The target is N-acetylmuramoyl-L-alanine amidase from Ornithobacterium rhinotracheale.

Target sequence: MKKVLNVLGIALLLLGMSFSQYDKKIVVIDAGHGGNDHGVVVDSNAEKAISLAIAKKVQNLFKDSEVEIVLLRDEDKFVPLTDRVAKIQKLNPDYVISLHMDSAKDTNRNGSTIYTSKKGKKHEASQALAQKFKNTDYFKDAQLGNANFILLRQVDCPSVIVELGFLTNEADRANLSSENGQAAIAEAIASVIKS

Starting nanobody, numbered sequentially along the chain: QVQLQESGGGLVQAGGSLRLSCAASRSLDDFDQMNWYRQPPGMQRELVATILLGDITNYADSVKGRFTISRDRARNTVYLQMNSLKPEDTGVYYCNAWKKNPEDYASRSYWGQGTQVTVSS

Predicted structure:
Amino acid sequence: MKKVLNVLGIALLLLGMSFSQYDKKIVVIDAGHGGNDHGVVVDSNAEKAISLAIAKKVQNLFKDSEVEIVLLRDEDKFVPLTDRVAKIQKLNPDYVISLHMDSAKDTNRNGSTIYTSKKGKKHEASQALAQKFKNTDYFKDAQLGNANFILLRQVDCPSVIVELGFLTNEADRANLSSENGQAAIAEAIASVIKS
Amino acid sequence: QVQLQESGGGLVQAGGSLRLSCAASRSLDDFDQMNWYRQPPGMQRELVATILLGDITNYADSVKGRFTISRDRARNTVYLQMNSLKPEDTGVYYCNAWKKNPEDYASRSYWGQGTQVTVSS
């Protein structure tokens, strides 16, 4: 009786110790631009400010979770693209989501695009990540694109650049600049991270 | 190489007007947007006005209705017409050309050396 209970108690302790050693998932959110790099600006709506607002909303949704959200910037400052890549490489996260907004001469252009790179070291995993966005209600109509942007080519982890919409489009701009629109985007990104 | 040269700054009385010019060394259509920034004394540089390729213009709230950004493509020149000037408009005004490079997605930003605007009360 005592010997069996002690063995069972030790086995349960070892199982509990295994669970407590589980590594935390790390996701990088890259708020594009910053500081003197405003990005696209329409009607006092700057890409740098909207991307940061959404990034902070995503981080706040995970503040008490097993997922660590790391922002490449958490304030209005300029971070060179090479420094963004260097920080990502040092951190070695599970993946990176970079947030941007688009512009076009034709103000009727609208909608989201999710970019991966065929030259990226984790191209297949990056494509799988992009597909998780398409599985959300918010991004179901997003275009999937291939582009060889520096961030996508040079990081060793799965990575996407999300063009959230066109600031030159009135409907997209109204959504991107509103509290409710930014919250909906952050919730959609959070659902990707949870899946 | 991209070179931007501002001109037209100076000393002006409150309520007066100035027109700033920014001459570019290449076509203005090579950029996604042209910007005017200003740096007030002891403060950070702030965006004042923007003109995009589609002729959409944007203004900081502090200058709306008083400032007008425009461009002359034939002369590769961007203007900032500043009317009803206030002492708080004092600062160094910078022309900026901005482009998102479609091949590497890097922002390319080009700056002039600035022109001083001083508005006396």

All structures and outcomes here are computed predictions about the interface, not measurements.

Is binding to the target lower or higher after replacing K with R at position 100, in the binder's CDR3?

Prediction: Higher, and the variant becomes the running best. Like the lysine, R100 forms a salt bridge with target E47 and a hydrogen bond to the backbone of target M101. It also gains a hydrogen bond to target H33, probably because arginine's broad guanidinium group can reach more partners at once.

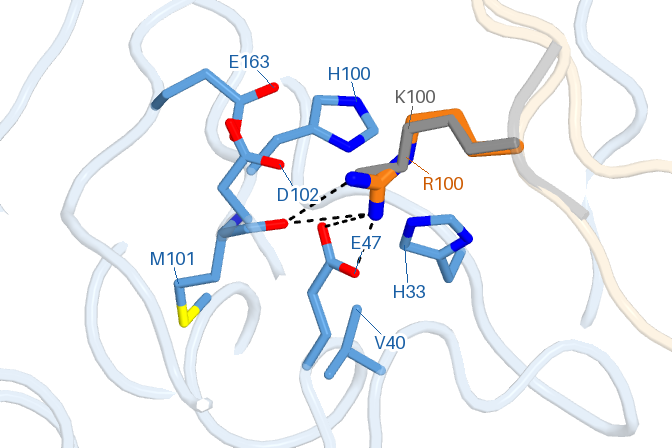
K to R at position 100, with the old side chain gray, the new one orange and target residues, including H33, E47 and M101, blue. Only one of the repeated predictions is pictured each time, with dashes for its possible hydrogen bonds; the discussion ignores those that don't recur across predictions.

Which binds more strongly, the running best or a variant with N to S at position 58, in CDR2?

Prediction: The variant appears stronger and is carried forward. N58 hydrogen-bonds to the target backbone at V41 and D43 and rests against V42. Serine gives up the V41 bond, keeps the other contacts and adds packing against D43. The smaller side chain may simply sit more comfortably beside this loop.

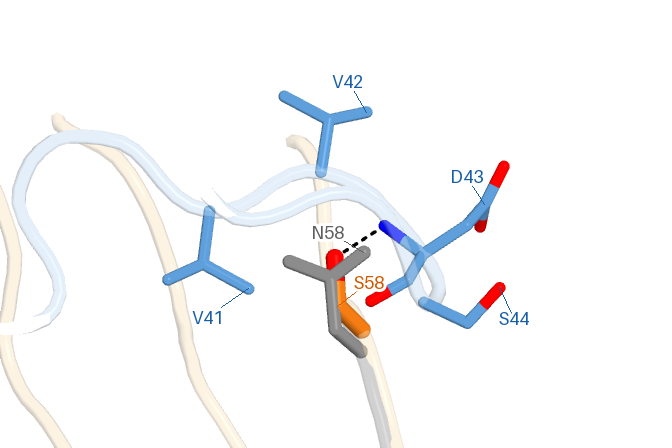
N to S at position 58, with target V41, V42 and D43.

What does G to S at position 54, in CDR2, do to the strength of the complex?

Prediction: It strengthens it, so S54 stays. Glycine only grazes target K105, whereas serine packs against it. A small side chain seems to fill space that glycine leaves empty.

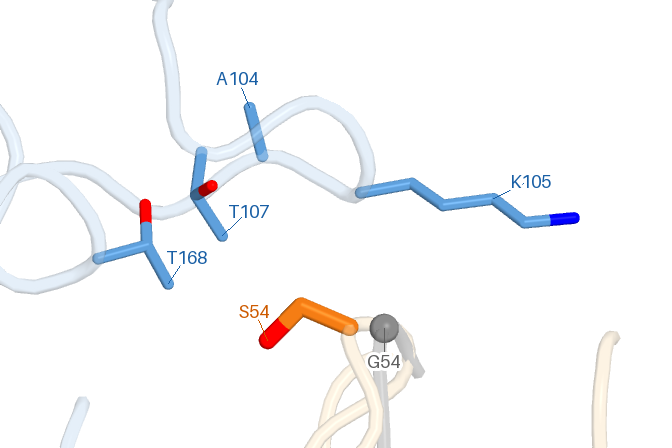
G to S at position 54, with target A104, K105, T107 and T168.

Is binding lower or higher after T to H at position 57, in CDR2?

Prediction: Neither; it is essentially the same, and the running best keeps T57. Threonine and histidine both just brush target D43, so the ring gains no real contact.

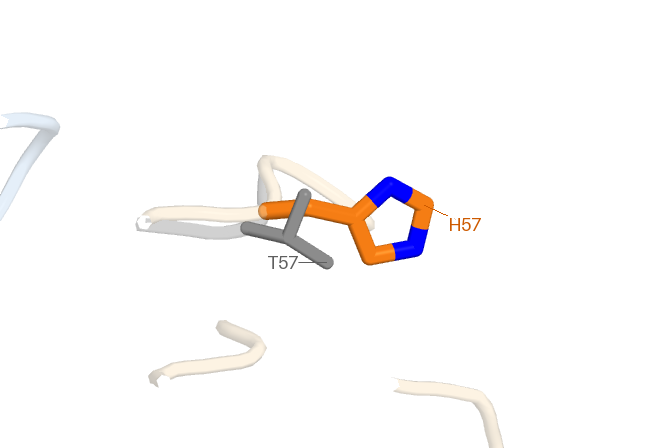
T to H at position 57, with no target residue close enough to draw.

How does P to Y at position 102, in CDR3, rank against the running best?

Prediction: They look equivalent, and P102 remains. Proline lies at the fringe of target F149. A tyrosine could in principle stack on that aromatic ring, but its modelled contact is just as marginal.

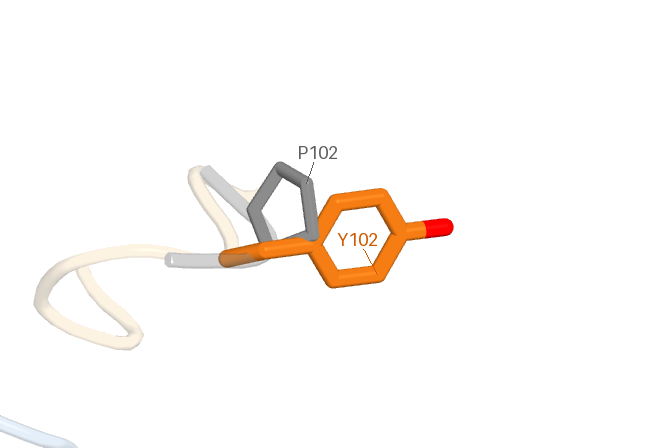
P to Y at position 102, with no target residue in drawing range.

What does S to T at position 58 do to the strength of the complex?

Prediction: It weakens it, so S58 is retained. Threonine makes the same contacts as serine, lying against target V42 and D43 and hydrogen-bonding to the D43 backbone, so these do not explain the drop. Since serine also outranks asparagine, the site may have little room for anything larger.

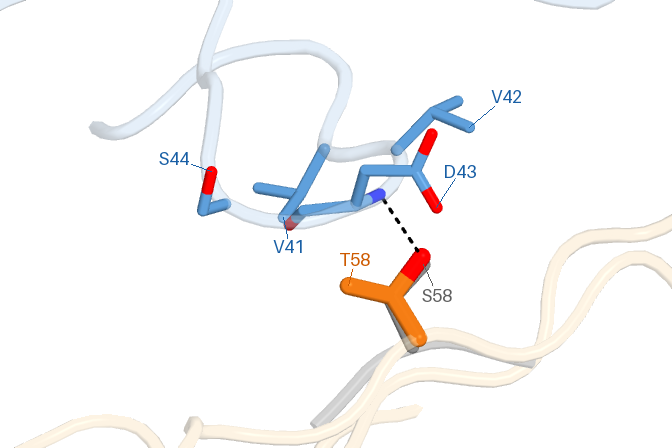
S to T at position 58, with target V41, V42 and D43.

Is binding lower or higher after S to N at position 107, in CDR3?

Prediction: Lower, and the replacement is dropped. S107 hydrogen-bonds to target H33 and D37, while asparagine holds only H33. The bond from binder W98 to target D37 disappears too. The longer amide apparently fits this polar cluster less well than a short hydroxyl.

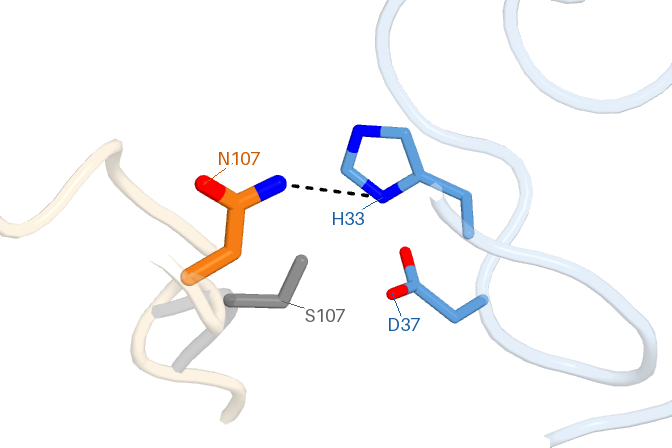
S to N at position 107, with target H33 and D37.

Which binds more strongly, the running best or a variant with W to I at position 98, in CDR3?

Prediction: The running best, by a wide margin, so W98 stays. Tryptophan lies across target G39 and V40 and hydrogen-bonds to D37; isoleucine makes no lasting contact with the target. The damage spreads, as binder Q33 loses its bond to the backbone of target V41, and binder S107 loses its bonds to target H33 and D37. This suggests that the large indole helps seat the surrounding interface.

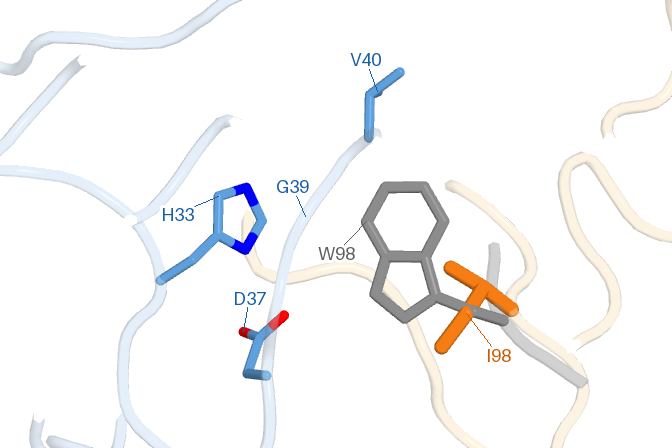
W to I at position 98, with target H33, D37, G39 and V40.

What does Y to L at position 105, in CDR3, do to the strength of the complex?

Prediction: It weakens it, and Y105 is kept. Tyrosine nestles among target H100, F149, I161 and E163 and hydrogen-bonds to E163. Leucine preserves the rest of that packing but loses all contact with E163. The pocket seems to reward a ring with a polar tip over a purely hydrophobic filler.

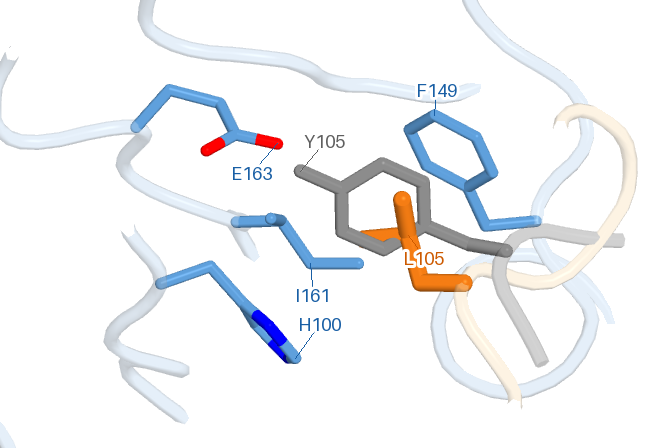
Y to L at position 105, with target H100, F149, I161 and E163.

Is binding lower or higher after P to I at position 102?

Prediction: Essentially the same, so the proline stays. Isoleucine, like proline and tyrosine, only skims target F149. The position probably sits too far out for these side chains to matter.

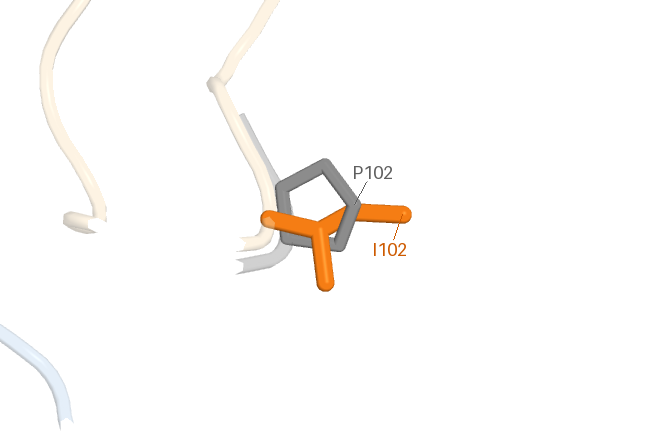
P to I at position 102, with no target residue near enough to show.

How does L to W at position 53, in CDR2, rank against the running best?

Prediction: The running best binds far more strongly and keeps L53. Both leucine and tryptophan lean on target K105, so the contacts leave this large loss unexplained. The bulky ring may be hard to accommodate.

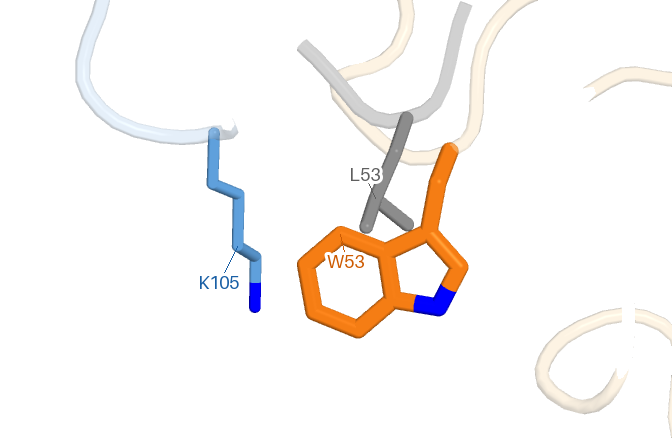
L to W at position 53, with target K105.

What does T to I at position 57 do to the strength of the complex?

Prediction: Nothing notable, and T57 remains. Isoleucine has the same glancing contact with target D43 as threonine and histidine, suggesting that polarity counts for little here.

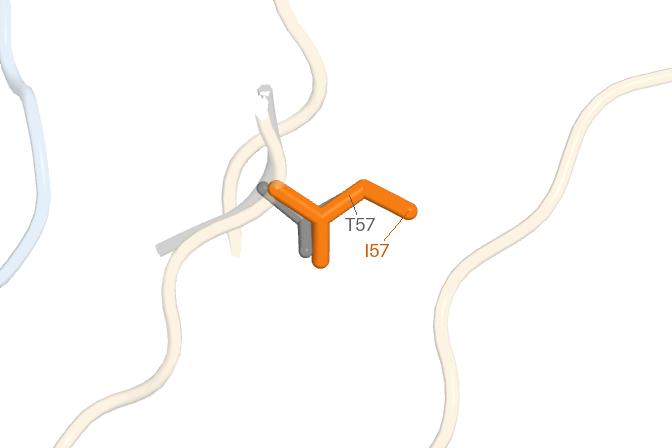
T to I at position 57, with no target residue close enough to draw.

Is binding lower or higher after L to Y at position 53?

Prediction: Much lower, so leucine stays. Tyrosine still rests on target K105, but binder R100 loses a salt bridge to target E163 that it makes in the running best. With tryptophan also faring badly, a plausible reading is that large aromatics here disturb how the binder sits on the target.

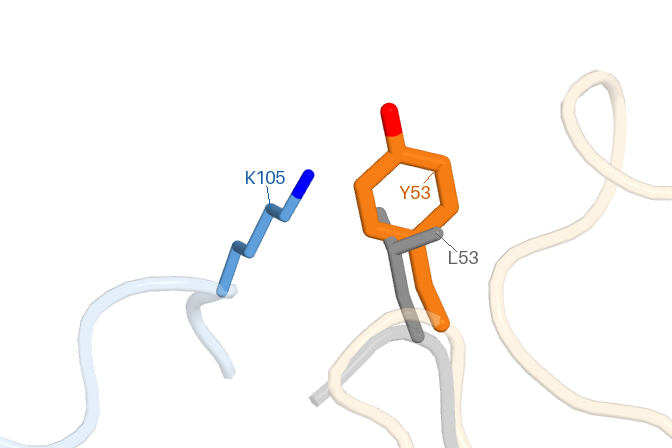
L to Y at position 53, with target K105.

Which binds more strongly, the running best or a variant with S to H at position 109, in CDR3?

Prediction: The variant appears stronger and becomes the running best. Serine has no consistent contact with the target, while histidine reaches target D37, packing against it and forming a hydrogen bond. Binder W98 loses its own bond to D37 in the exchange, which suggests that the tryptophan matters more for its packing than for that bond.

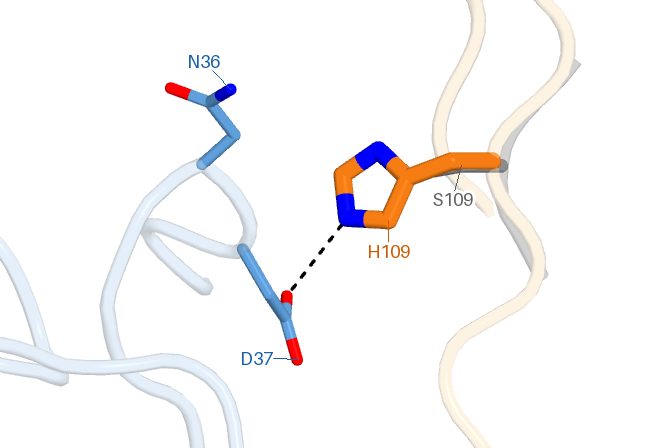
S to H at position 109, with target N36 and D37.

What does E to V at position 103, in CDR3, do to the strength of the complex?

Prediction: Nothing notable, so E103 is retained. Either side chain makes only faint contact with target N148 and F149. Binder Y105 loses its packing against target E163, and binder S107 its bond to target H33; the contacts do not explain why these losses carry no evident cost.

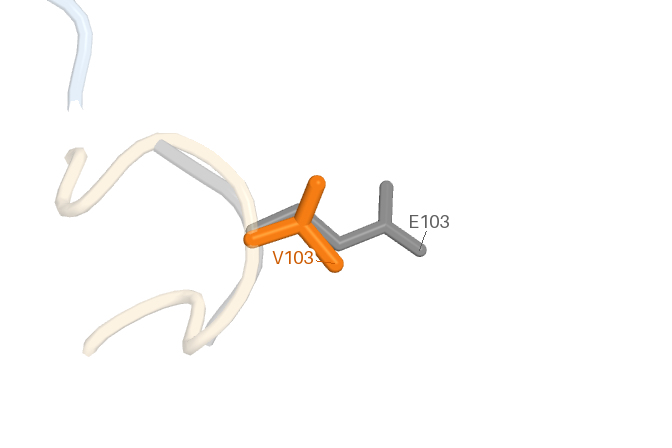
E to V at position 103, with no target residue in drawing range.

The best design overall combines K to R at position 100, N to S at position 58, G to S at position 54 and S to H at position 109. It is predicted to bind far better than the starting nanobody, and its interface is modelled with confidence.

Final sequence: QVQLQESGGGLVQAGGSLRLSCAASRSLDDFDQMNWYRQPPGMQRELVATILLSDITSYADSVKGRFTISRDRARNTVYLQMNSLKPEDTGVYYCNAWKRNPEDYASRHYWGQGTQVTVSS

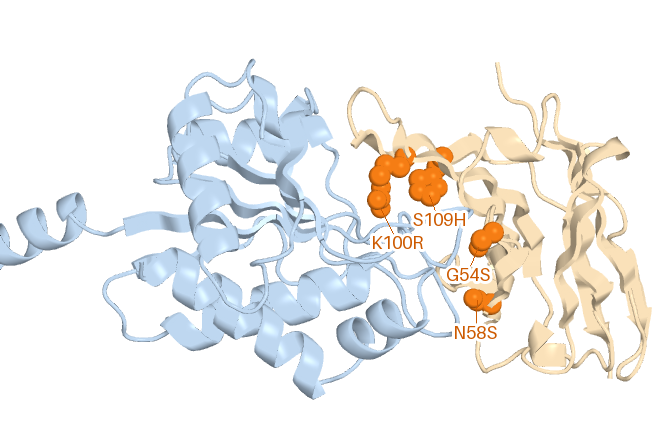
The final complex, with the target pale blue, the binder pale orange and side chains that differ from the start as orange spheres.

So what does this target want from a binder? In CDR3, the predictions favor a large aromatic, W98, over target G39 and V40, and a hydroxyl-bearing ring, Y105, reaching target E163. They favor arginine at 100 to link target E47, E163, H33 and the M101 backbone, a small hydroxyl at 107 for target H33 and D37, and a longer polar side chain, histidine, at 109 to reach D37.

In CDR2 they favor modest sizes: serine at 58 beside target V42 and D43, and leucine at 53 with serine at 54 against target K105. Binder Q33, Y37, L47 and T50 also meet the target loop from N36 to V41, and binder I56 touches target T168, though no variant tests them.

The predictions argue against large aromatics at 53, against enlarging the serines at 58 and 107, and against trading the rings at 98 and 105 for aliphatic side chains. The replacements tried at 57, 102 and 103, on the rim of the interface, leave predicted binding about where it is.